# Mutational analysis of an antibody Fv against a bacterial plasmid stabilization protein

The target was a bacterial plasmid stabilization protein with the sequence: MYTIVVSHSAEKDLERLPNAILKRVVIAIDGLASEPRPSGCKKLKGEKEQLYRVRIGDYRIIYMIADKIQVVDIRRIRHRKEVYE

The starting binder was an antibody Fv with the sequences: VH: QVQLQQPGAELVQPGTSVRLSCKASGYTFTKYIIHWVKQRPGQGLEWIGEIAPRYGFTNYNEKFKTKATLTVDKSSSTAYMQLSSLTSEDSAVYYCTRSDVTEFYFQYWGQGTLVTVSA VL: DIQMTQSPASLSASVGETVTITCRASGNIGDDLAWYQQKQGKSPQLLVYNADTLEDGVPSRFSGSESGTQYSLKINSLQPEDFGSYYCQHYLTVFPTFGSGTKLELK

Predicted complex (target, then binder):
Amino acid sequence: MYTIVVSHSAEKDLERLPNAILKRVVIAIDGLASEPRPSGCKKLKGEKEQLYRVRIGDYRIIYMIADKIQVVDIRRIRHRKEVYE
Amino acid sequence: QVQLQQPGAELVQPGTSVRLSCKASGYTFTKYIIHWVKQRPGQGLEWIGEIAPRYGFTNYNEKFKTKATLTVDKSSSTAYMQLSSLTSEDSAVYYCTRSDVTEFYFQYWGQGTLVTVSA
Amino acid sequence: DIQMTQSPASLSASVGETVTITCRASGNIGDDLAWYQQKQGKSPQLLVYNADTLEDGVPSRFSGSESGTQYSLKINSLQPEDFGSYYCQHYLTVFPTFGSGTKLELK
Repeated sequence: MYTIVVSHSAEKDLERLPNAILKRVVIAIDGLASEPRPSGCKKLKGEKEQLYRVRIGDYRIIYMIADKIQVVDIRRIRHRKEVYE
Repeated sequence: QVQLQQPGAELVQPGTSVRLSCKASGYTFTKYIIHWVKQRPGQGLEWIGEIAPRYGFTNYNEKFKTKATLTVDKSSSTAYMQLSSLTSEDSAVYYCTRSDVTEFYFQYWGQGTLVTVSA
Repeated sequence: DIQMTQSPASLSASVGETVTITCRASGNIGDDLAWYQQKQGKSPQLLVYNADTLEDGVPSRFSGSESGTQYSLKINSLQPEDFGSYYCQHYLTVFPTFGSGTKLELK
């Protein structure tokens, strides 16, 4: 099981989500503890860190995986129109 | 191997309630989302709502917020939908179906329960 | 919000023909579209997801495509088992919406 850490930015992003999407996002984040690379995740190109994203409707969860210490760090939750690459 | 088992039919009286069941097997019940879909005879498919079994979280189509109530029993891997205040408009086949948490298309479907609301 | 306009409502064809069924989205849904087949008296079955990806076990005579907000399901060389109803569904939001359906009948 990976440990989930939520960044300050991601905490603020969560506060702004529509209720229906927030429910799905919470479930998806919890699922990353047991499977950090679920079907449909994508590795983001050009980052110093190993960043990944998964989709929830028209939003994206952007996170980092540190396999050696088994941590998933939730970085941002952004609308698809706001995500680069 | 993934299966969603539903009873074939329910005959009910107007003004009453009915609780439809959907028993899941062949997968980890709490890792996926259960959805319910209505189909009136000769009509198309209408999404009713969803339930996430891990936390009991629900989302409903606005049209069904007062008609349908979704619950789960994690110990039996069974999802339930209660339909209240039944009218002839509720006569339909009701399917349960499963989606991934991140992808909202429906890979596995129950066989459907035909609900008939008799006059 | 986003509506799916499916056409035609019904279609008659012979075994061996090639047919195309269309859905148009009222807004940009990207590739968040699935196609389902429903045979008489049976539950729907997933054919295509992500607009153009065939579900495992679906015959290669089925294909999905997209152009702008228009999505197509093409069936090459119809077989007897392909007759039935077909539905599109968008899943851009947490509130999935189905098209009205196309009934494909043997001519």

The site centred on a target helix bearing Ala20, Lys23, Arg24, Val26, Ile27 and Asp30, which faced mainly the heavy-chain CDR-H2 and CDR-H3 loops. Beside it, a target strand carrying Arg55 and Ile56, and loops carrying Gly57, Asp58 and Arg80, met CDR-H3 and the light chain. Residues were numbered sequentially along each chain, not by an antibody scheme.

All structures and binding outcomes were computational predictions, and none was measured experimentally. Each mutant was built on, and compared with, the best design so far, termed the incumbent.

## Heavy-chain p.Glu50Arg and p.Val101Ile; light-chain p.Asp32Leu and p.Thr93Asn

Heavy-chain Glu50 and light-chain Asp32 had formed salt bridges with target Arg24 and Arg55, respectively. Heavy-chain Val101 had contacted target Arg24, Ile27 and Ala28, while light-chain Thr93 grazed target Gly57 and Asp58. The mutant was expected to reduce affinity. It could not be placed confidently, plausibly because both arginines lost an acidic partner and one now faced a positive charge.

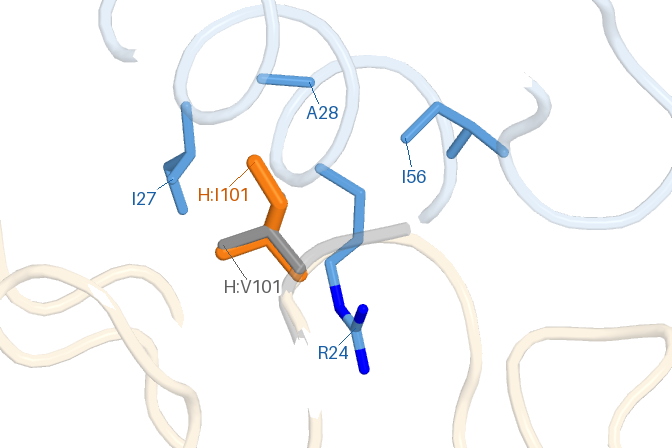
Heavy-chain p.Val101Ile is overlaid on the incumbent's pose, with the old side chain gray, the new one orange, and target Arg24, Ile27, Ala28 and Ile56 blue. Each close-up shows one of several predicted models, with close polar atoms joined by dashes; some don't hold up in repeat predictions, and the text doesn't count them.

## Heavy-chain p.Glu50Asp and p.Phe57Trp; light-chain p.Tyr91Phe and p.Thr93Gly

Heavy-chain Glu50 had paired with target Arg24, and heavy-chain Phe57 had covered target Lys23, Val26 and Ile27. Both light-chain residues had been peripheral. This combination was predicted to be damaging and gave no reliable binding geometry. Aspartate may have been too short for the salt bridge, or tryptophan too bulky for the helix surface.

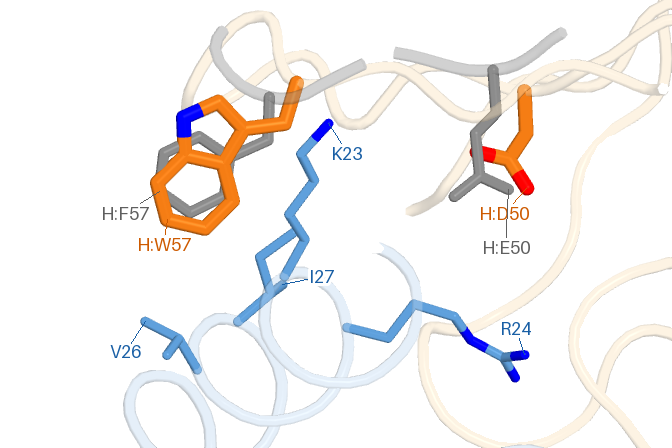
Heavy-chain p.Phe57Trp and p.Glu50Asp are shown with target Lys23, Arg24, Val26 and Ile27.

## Heavy-chain p.Thr102Val and p.Glu103Pro; light-chain p.Leu92Lys

Heavy-chain Thr102 and Glu103 had rested on target Ile56 and Arg55, respectively. Light-chain Leu92 had lain against target Asp58 and Arg80, sharing a backbone hydrogen bond with the former. Together the mutations were expected to enhance affinity, and the mutant became the incumbent.

The binder shifted. Heavy-chain Val102 met target Pro38, Gly40 and Val54, with a backbone hydrogen bond to Gly40, and heavy-chain Pro103 settled against target Ser39 and Gly40. Heavy-chain Lys31 gained a salt bridge to target Glu35, whereas heavy-chain Tyr55 lost its hydrogen bond to target Asp30. A less polar, stiffer CDR-H3 may have suited the target loop enough to offset placing light-chain Lys92 near the like charges of target Arg55 and Arg80, although no mutation was tested alone.

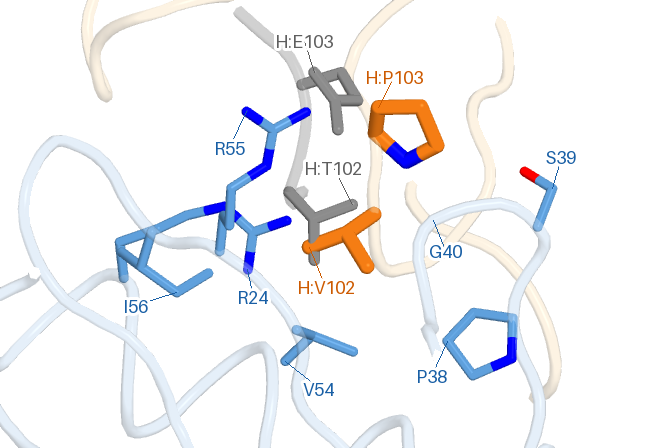
Heavy-chain p.Thr102Val and p.Glu103Pro are shown with target Pro38 to Gly40 and Val54 to Ile56.

## Heavy-chain p.Lys31Arg, p.Ile33Glu and p.Arg54His

Heavy-chain Lys31 and Arg54 had formed salt bridges with target Glu35 and Asp30, respectively, and heavy-chain Ile33 had brushed target Ile27. The mutant was predicted to be severely damaging. No credible complex emerged, perhaps because largely neutral histidine could not replace the arginine's charge, or because glutamate sat poorly beside a hydrophobic side chain.

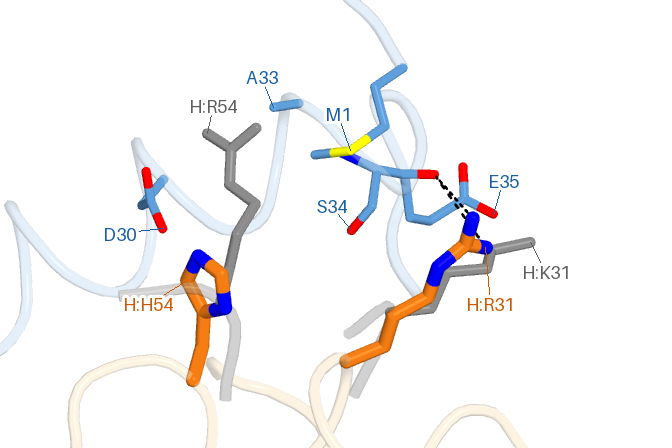
Heavy-chain p.Lys31Arg and p.Arg54His appear with target Asp30, Ser34 and Glu35.

## Heavy-chain p.Lys31Arg, p.Ala52Tyr and p.Asp100Leu; light-chain p.Tyr91His

Heavy-chain Lys31 had engaged target Ser34 and Glu35, and heavy-chain Ala52 had touched target Ile27. Heavy-chain Asp100 had contacted target Pro38 and hydrogen-bonded to Ser39, while light-chain Tyr91 had no persistent partner. The set was expected to enhance affinity greatly and was carried forward whole.

Heavy-chain Tyr52 kept the contact with target Ile27 and added a hydrogen bond to Asp30. Heavy-chain Phe57 and Thr58 regained contacts with target Lys23. Heavy-chain Arg31 only skimmed target Ser34, and neither heavy-chain Leu100 nor light-chain His91 engaged the target consistently. Tyrosine, offering both a nonpolar ring and a hydroxyl, was an attractive explanation, but its contribution was not isolated.

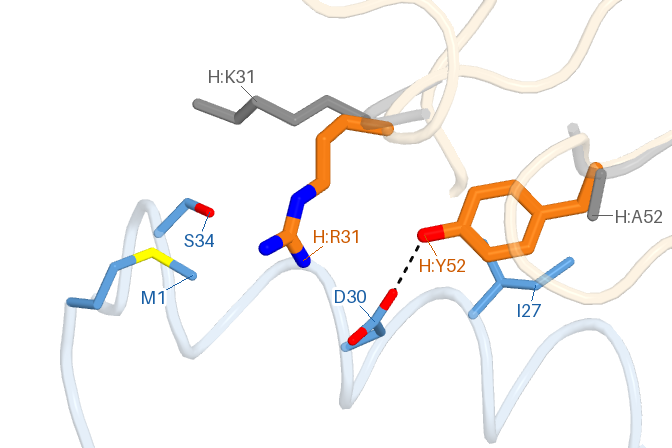
Heavy-chain p.Lys31Arg and p.Ala52Tyr appear with target Ile27, Asp30 and Ser34, with the previous binder overlaid on the new pose.

## Heavy-chain p.Tyr52Arg, p.Arg54Lys and p.Asn59Tyr; light-chain p.Asp32His

Heavy-chain Tyr52 and Arg54 had both engaged target Asp30. Heavy-chain Asn59 had touched target Ala20, and light-chain Asp32 had paired with target Arg55. These replacements were expected to reduce affinity sharply. The binder's position became uncertain, possibly because polar contacts to helix and strand were disturbed together.

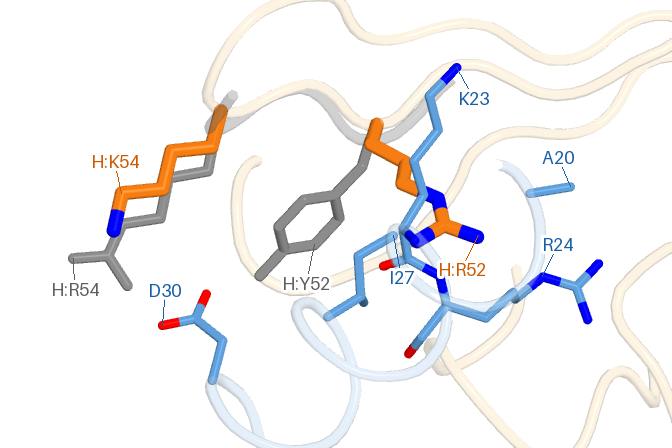
Heavy-chain p.Tyr52Arg and p.Arg54Lys are overlaid on the incumbent's pose near target Arg24, Ile27 and Asp30.

## Heavy-chain p.Tyr52Trp

Tryptophan replaced the tyrosine that lay against target Ile27 and hydrogen-bonded to Asp30. Even alone, this mutation was predicted to be highly damaging, and it left no dependable pose. Aromatic character was apparently insufficient, since the indole lacked the hydroxyl and may have been too wide for the space.

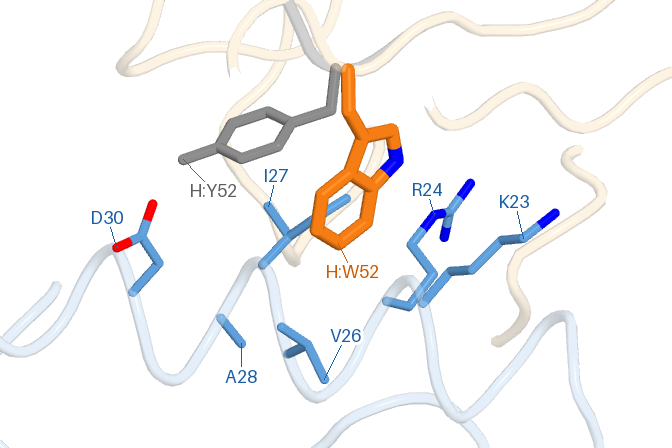
Heavy-chain p.Tyr52Trp is overlaid on the incumbent's pose beside target Val26, Ile27 and Asp30.

## Heavy-chain p.Phe57Ile

Isoleucine replaced the ring spanning target Lys23, Val26 and Ile27. It was expected to reduce affinity substantially. The new residue still reached target Lys23 and Ile27 but not Val26, and heavy-chain Val101 lost its packing against target Arg24 and Ile56. A branched side chain probably covered this helix face less well than a flat ring.

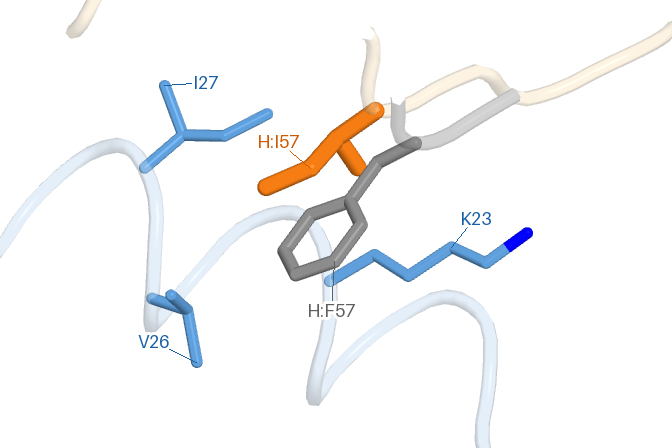
Heavy-chain p.Phe57Ile is shown against target Lys23, Val26 and Ile27.

## Heavy-chain p.Arg31Val and p.Phe57Gln; light-chain p.Val94Gln

Heavy-chain Arg31 had grazed target Ser34, and heavy-chain Phe57 had covered the helix. Light-chain Val94 had rested on target Ala20 and Ile21, its backbone hydrogen-bonded to target Arg24. The predicted effect was severely damaging, with no trustworthy placement. Putting polar glutamines into hydrophobic contacts was a likely cause.

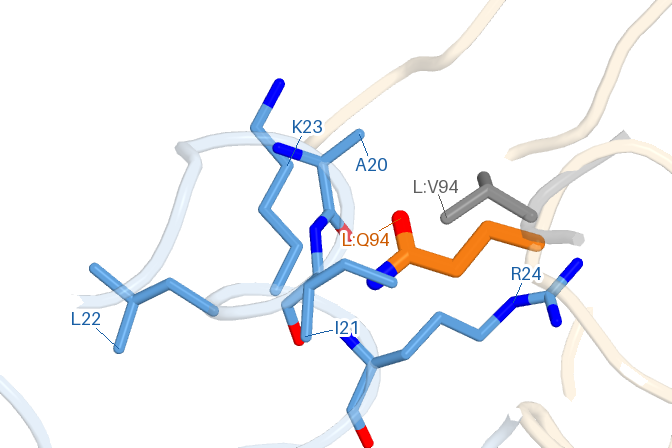
Light-chain p.Val94Gln is overlaid on the incumbent's pose beside target Ala20 to Arg24.

## Heavy-chain p.Tyr52His, p.Arg54Lys and p.Val101Ile

Heavy-chain Tyr52 and Arg54 had shared target Asp30, while heavy-chain Val101 sat among target Arg24, Ile27, Ala28 and Ile56. Although chemically modest, the mutations were expected to reduce affinity greatly. Contacts could not be assigned. The shorter side chains may have missed the aspartate, or isoleucine may have crowded the space between helix and strand.

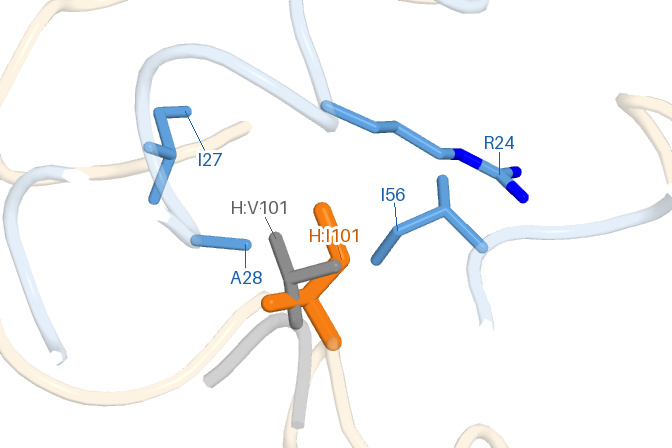
Heavy-chain p.Val101Ile appears among target Arg24, Ile27, Ala28 and Ile56.

## Heavy-chain p.Phe57Gly

Glycine removed the side chain lying over target Lys23, Val26 and Ile27. The mutation was predicted to be very damaging, and no convincing complex remained. Lost hydrophobic packing was the simplest interpretation, though a more flexible CDR-H2 could have contributed.

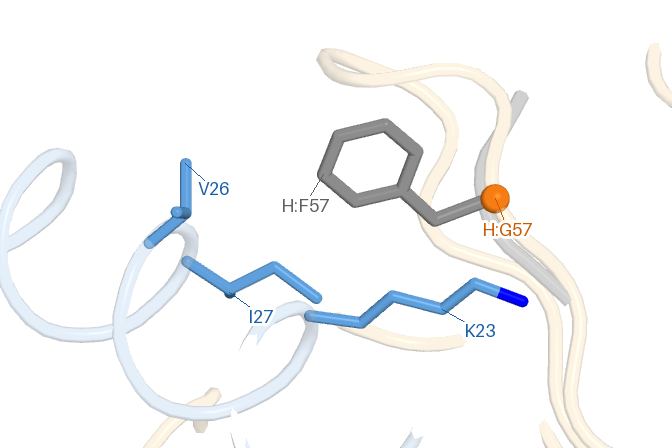
Heavy-chain p.Phe57Gly is overlaid on the incumbent's pose with target Lys23, Val26 and Ile27.

## Heavy-chain p.Thr58Ala and p.Val102Ala; light-chain p.Asn28Asp

Heavy-chain Thr58 had hydrogen-bonded through its backbone to target Lys23, heavy-chain Val102 had met target Pro38 and Val54, and light-chain Asn28 had skimmed target Arg80. The mutant was expected to reduce affinity markedly, and its orientation was unresolved. Since alanine could in principle keep a backbone bond, trimming the valine was a plausible, unproven cause.

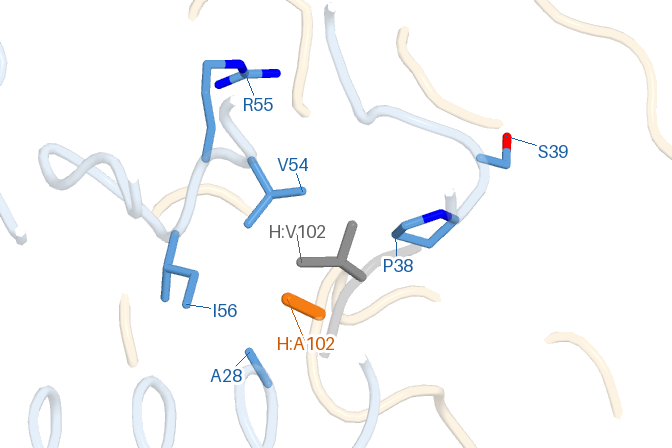
Heavy-chain p.Val102Ala is overlaid on the incumbent's pose near target Pro38, Ser39 and Val54.

## Heavy-chain p.Phe57Leu and p.Val102Thr; light-chain p.Asp31Gly and p.Lys92Glu

Heavy-chain Phe57 had covered the helix, and heavy-chain Val102 had met target Pro38 and Val54. Light-chain Asp31 had paired with target Arg55, and light-chain Lys92 by now formed a salt bridge with target Asp58 and a hydrogen bond to the Gly57 backbone. The combination was predicted to be strongly damaging.

Heavy-chain Leu57 retained only target Ile27, and heavy-chain Thr102 made merely glancing contacts. The salt bridges from both light-chain positions disappeared, although light-chain Glu92 shared a backbone hydrogen bond with target Gly57. Losses in packing and charge pairing probably accumulated.

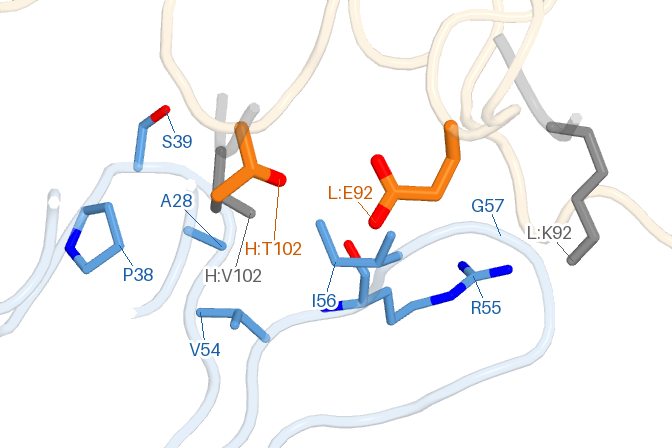
Heavy-chain p.Val102Thr and light-chain p.Lys92Glu appear with target Pro38, Val54, Arg55 and Gly57.

## Heavy-chain p.Tyr52Val and p.Val102Pro; light-chain p.Lys92Asn

Heavy-chain Tyr52 had bridged target Ile27 and Asp30, heavy-chain Val102 had touched target Pro38 and Val54, and light-chain Lys92 had engaged target Gly57 and Asp58. Replacing them was expected to reduce affinity steeply. No secure pose was found, perhaps reflecting the missing hydroxyl and charge, or a CDR-H3 distorted by consecutive prolines.

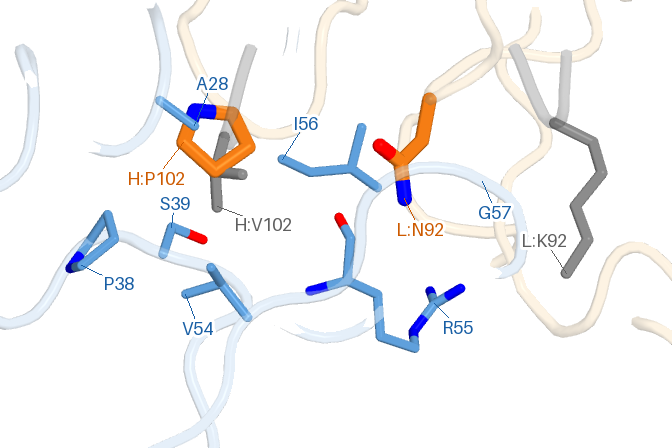
Light-chain p.Lys92Asn and heavy-chain p.Val102Pro are overlaid on the incumbent's pose near target Pro38, Val54, Arg55 and Gly57.

## Heavy-chain p.Arg54Pro

Proline replaced the arginine that packed against target Asp30 and formed a salt bridge with it. This was predicted to be severely damaging. The binder remained docked, but heavy-chain Pro54 made no lasting contact. The result suggested that the ion pair mattered, although proline might also have strained the loop.

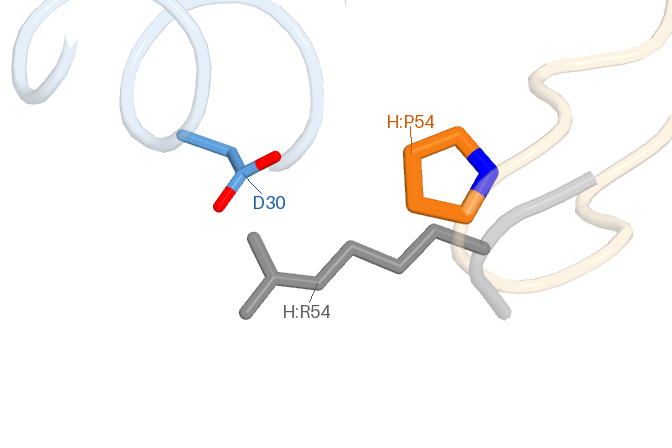
Heavy-chain p.Arg54Pro is shown beside target Asp30.

## Heavy-chain p.Phe57His; light-chain p.Thr93Gly and p.Val94Ser

Heavy-chain Phe57 had lain across target Lys23, Val26 and Ile27, light-chain Thr93 had brushed target Arg24, and light-chain Val94 had covered target Ala20 and Ile21. Affinity was expected to be greatly reduced. The complex was poorly defined, conceivably because histidine and serine were too polar for these surfaces while glycine loosened CDR-L3.

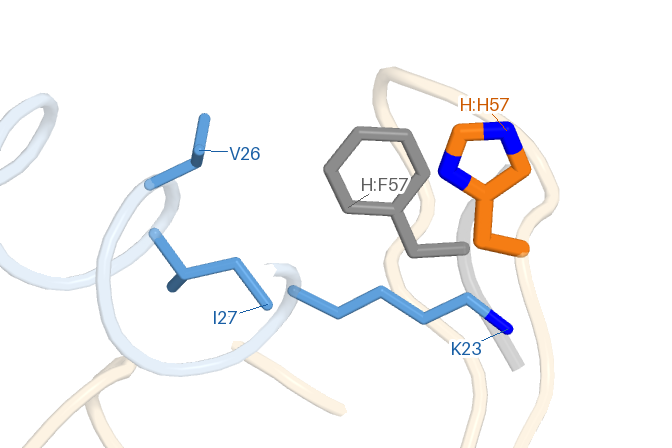
Heavy-chain p.Phe57His is overlaid on the incumbent's pose against target Lys23, Val26 and Ile27.

## Heavy-chain p.Arg31Leu and p.Phe57Met; light-chain p.Asp31His

Heavy-chain Arg31 had lightly touched target Ser34, heavy-chain Phe57 had rested on the helix, and light-chain Asp31 had paired with target Arg55. The mutant was predicted to be highly damaging and could not be positioned reliably. Flexible methionine may have substituted poorly for the ring, and histidine offered the target arginine no negative charge.

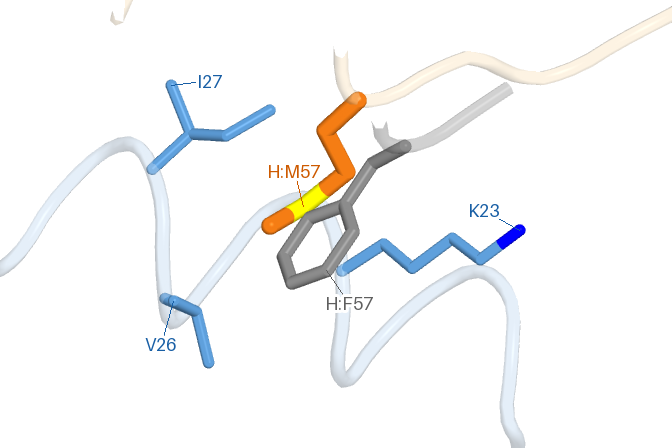
Heavy-chain p.Phe57Met appears with target Lys23, Val26 and Ile27.

## Light-chain p.Phe95Val

Valine replaced a phenylalanine that had touched target Ala20 in the starting design but had no stable target contact in the incumbent. The mutation was predicted to be advantageous and was retained. Light-chain Val95 likewise lacked a stable contact, but heavy-chain Glu50 gained packing against target Arg24, and heavy-chain Asn59 hydrogen-bonded to the backbone of target Ala20. The valine's own contacts did not explain the gain; a smaller side chain may have let neighbouring residues settle.

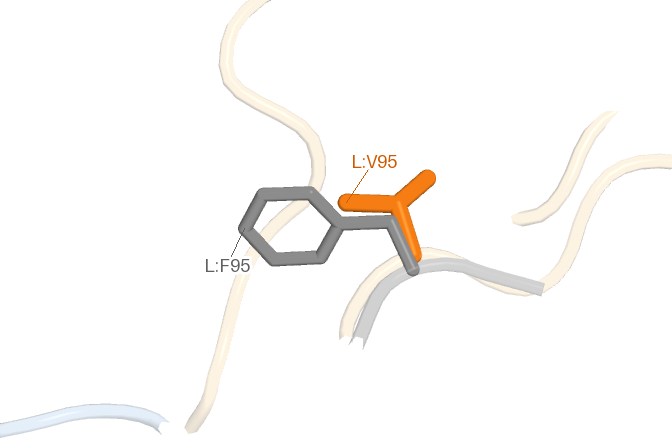
Light-chain p.Phe95Val is shown with no target residue near enough to draw.

## The final design

This last mutant was the best overall and was expected to enhance affinity greatly over the starting Fv. It carried heavy-chain p.Lys31Arg, p.Ala52Tyr, p.Asp100Leu, p.Thr102Val and p.Glu103Pro, with light-chain p.Tyr91His, p.Leu92Lys and p.Phe95Val.

Its sequences were: VH: QVQLQQPGAELVQPGTSVRLSCKASGYTFTRYIIHWVKQRPGQGLEWIGEIYPRYGFTNYNEKFKTKATLTVDKSSSTAYMQLSSLTSEDSAVYYCTRSLVVPFYFQYWGQGTLVTVSA VL: DIQMTQSPASLSASVGETVTITCRASGNIGDDLAWYQQKQGKSPQLLVYNADTLEDGVPSRFSGSESGTQYSLKINSLQPEDFGSYYCQHHKTVVPTFGSGTKLELK

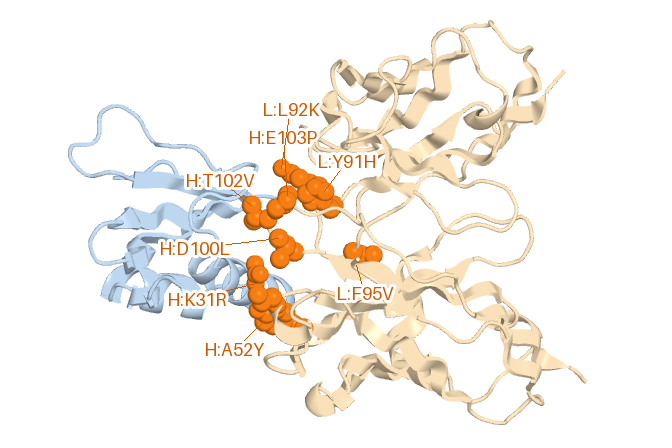
The final complex is shown with the target pale blue, the binder pale orange, and side chains differing from the start as orange spheres.

## What the target required of a binder

The predictions most clearly favored heavy-chain Phe57 across target Lys23, Val26 and Ile27, heavy-chain Tyr52 between target Ile27 and Asp30, and heavy-chain Arg54 paired with that aspartate. Single mutations at each position were predicted to be severely damaging, which argued for a phenyl ring, a hydroxyl-bearing ring and a positive charge, respectively.

Less directly, the combined mutants favored compact nonpolar residues: heavy-chain Val101 between helix and strand, heavy-chain Val102 and Pro103 by target Pro38 and Ser39, and light-chain Val94 on target Ala20 and Ile21. They also favored complementary charges, with heavy-chain Glu50 facing target Arg24, light-chain Asp31 and Asp32 facing target Arg55, and light-chain Lys92 facing target Asp58. Just outside the contact surface, valine was preferred to phenylalanine at light-chain position 95.

The predictions weighed against removing these charge pairs, making the hydrophobic contacts polar, or exchanging the heavy-chain rings at positions 52 and 57, even for seemingly similar side chains.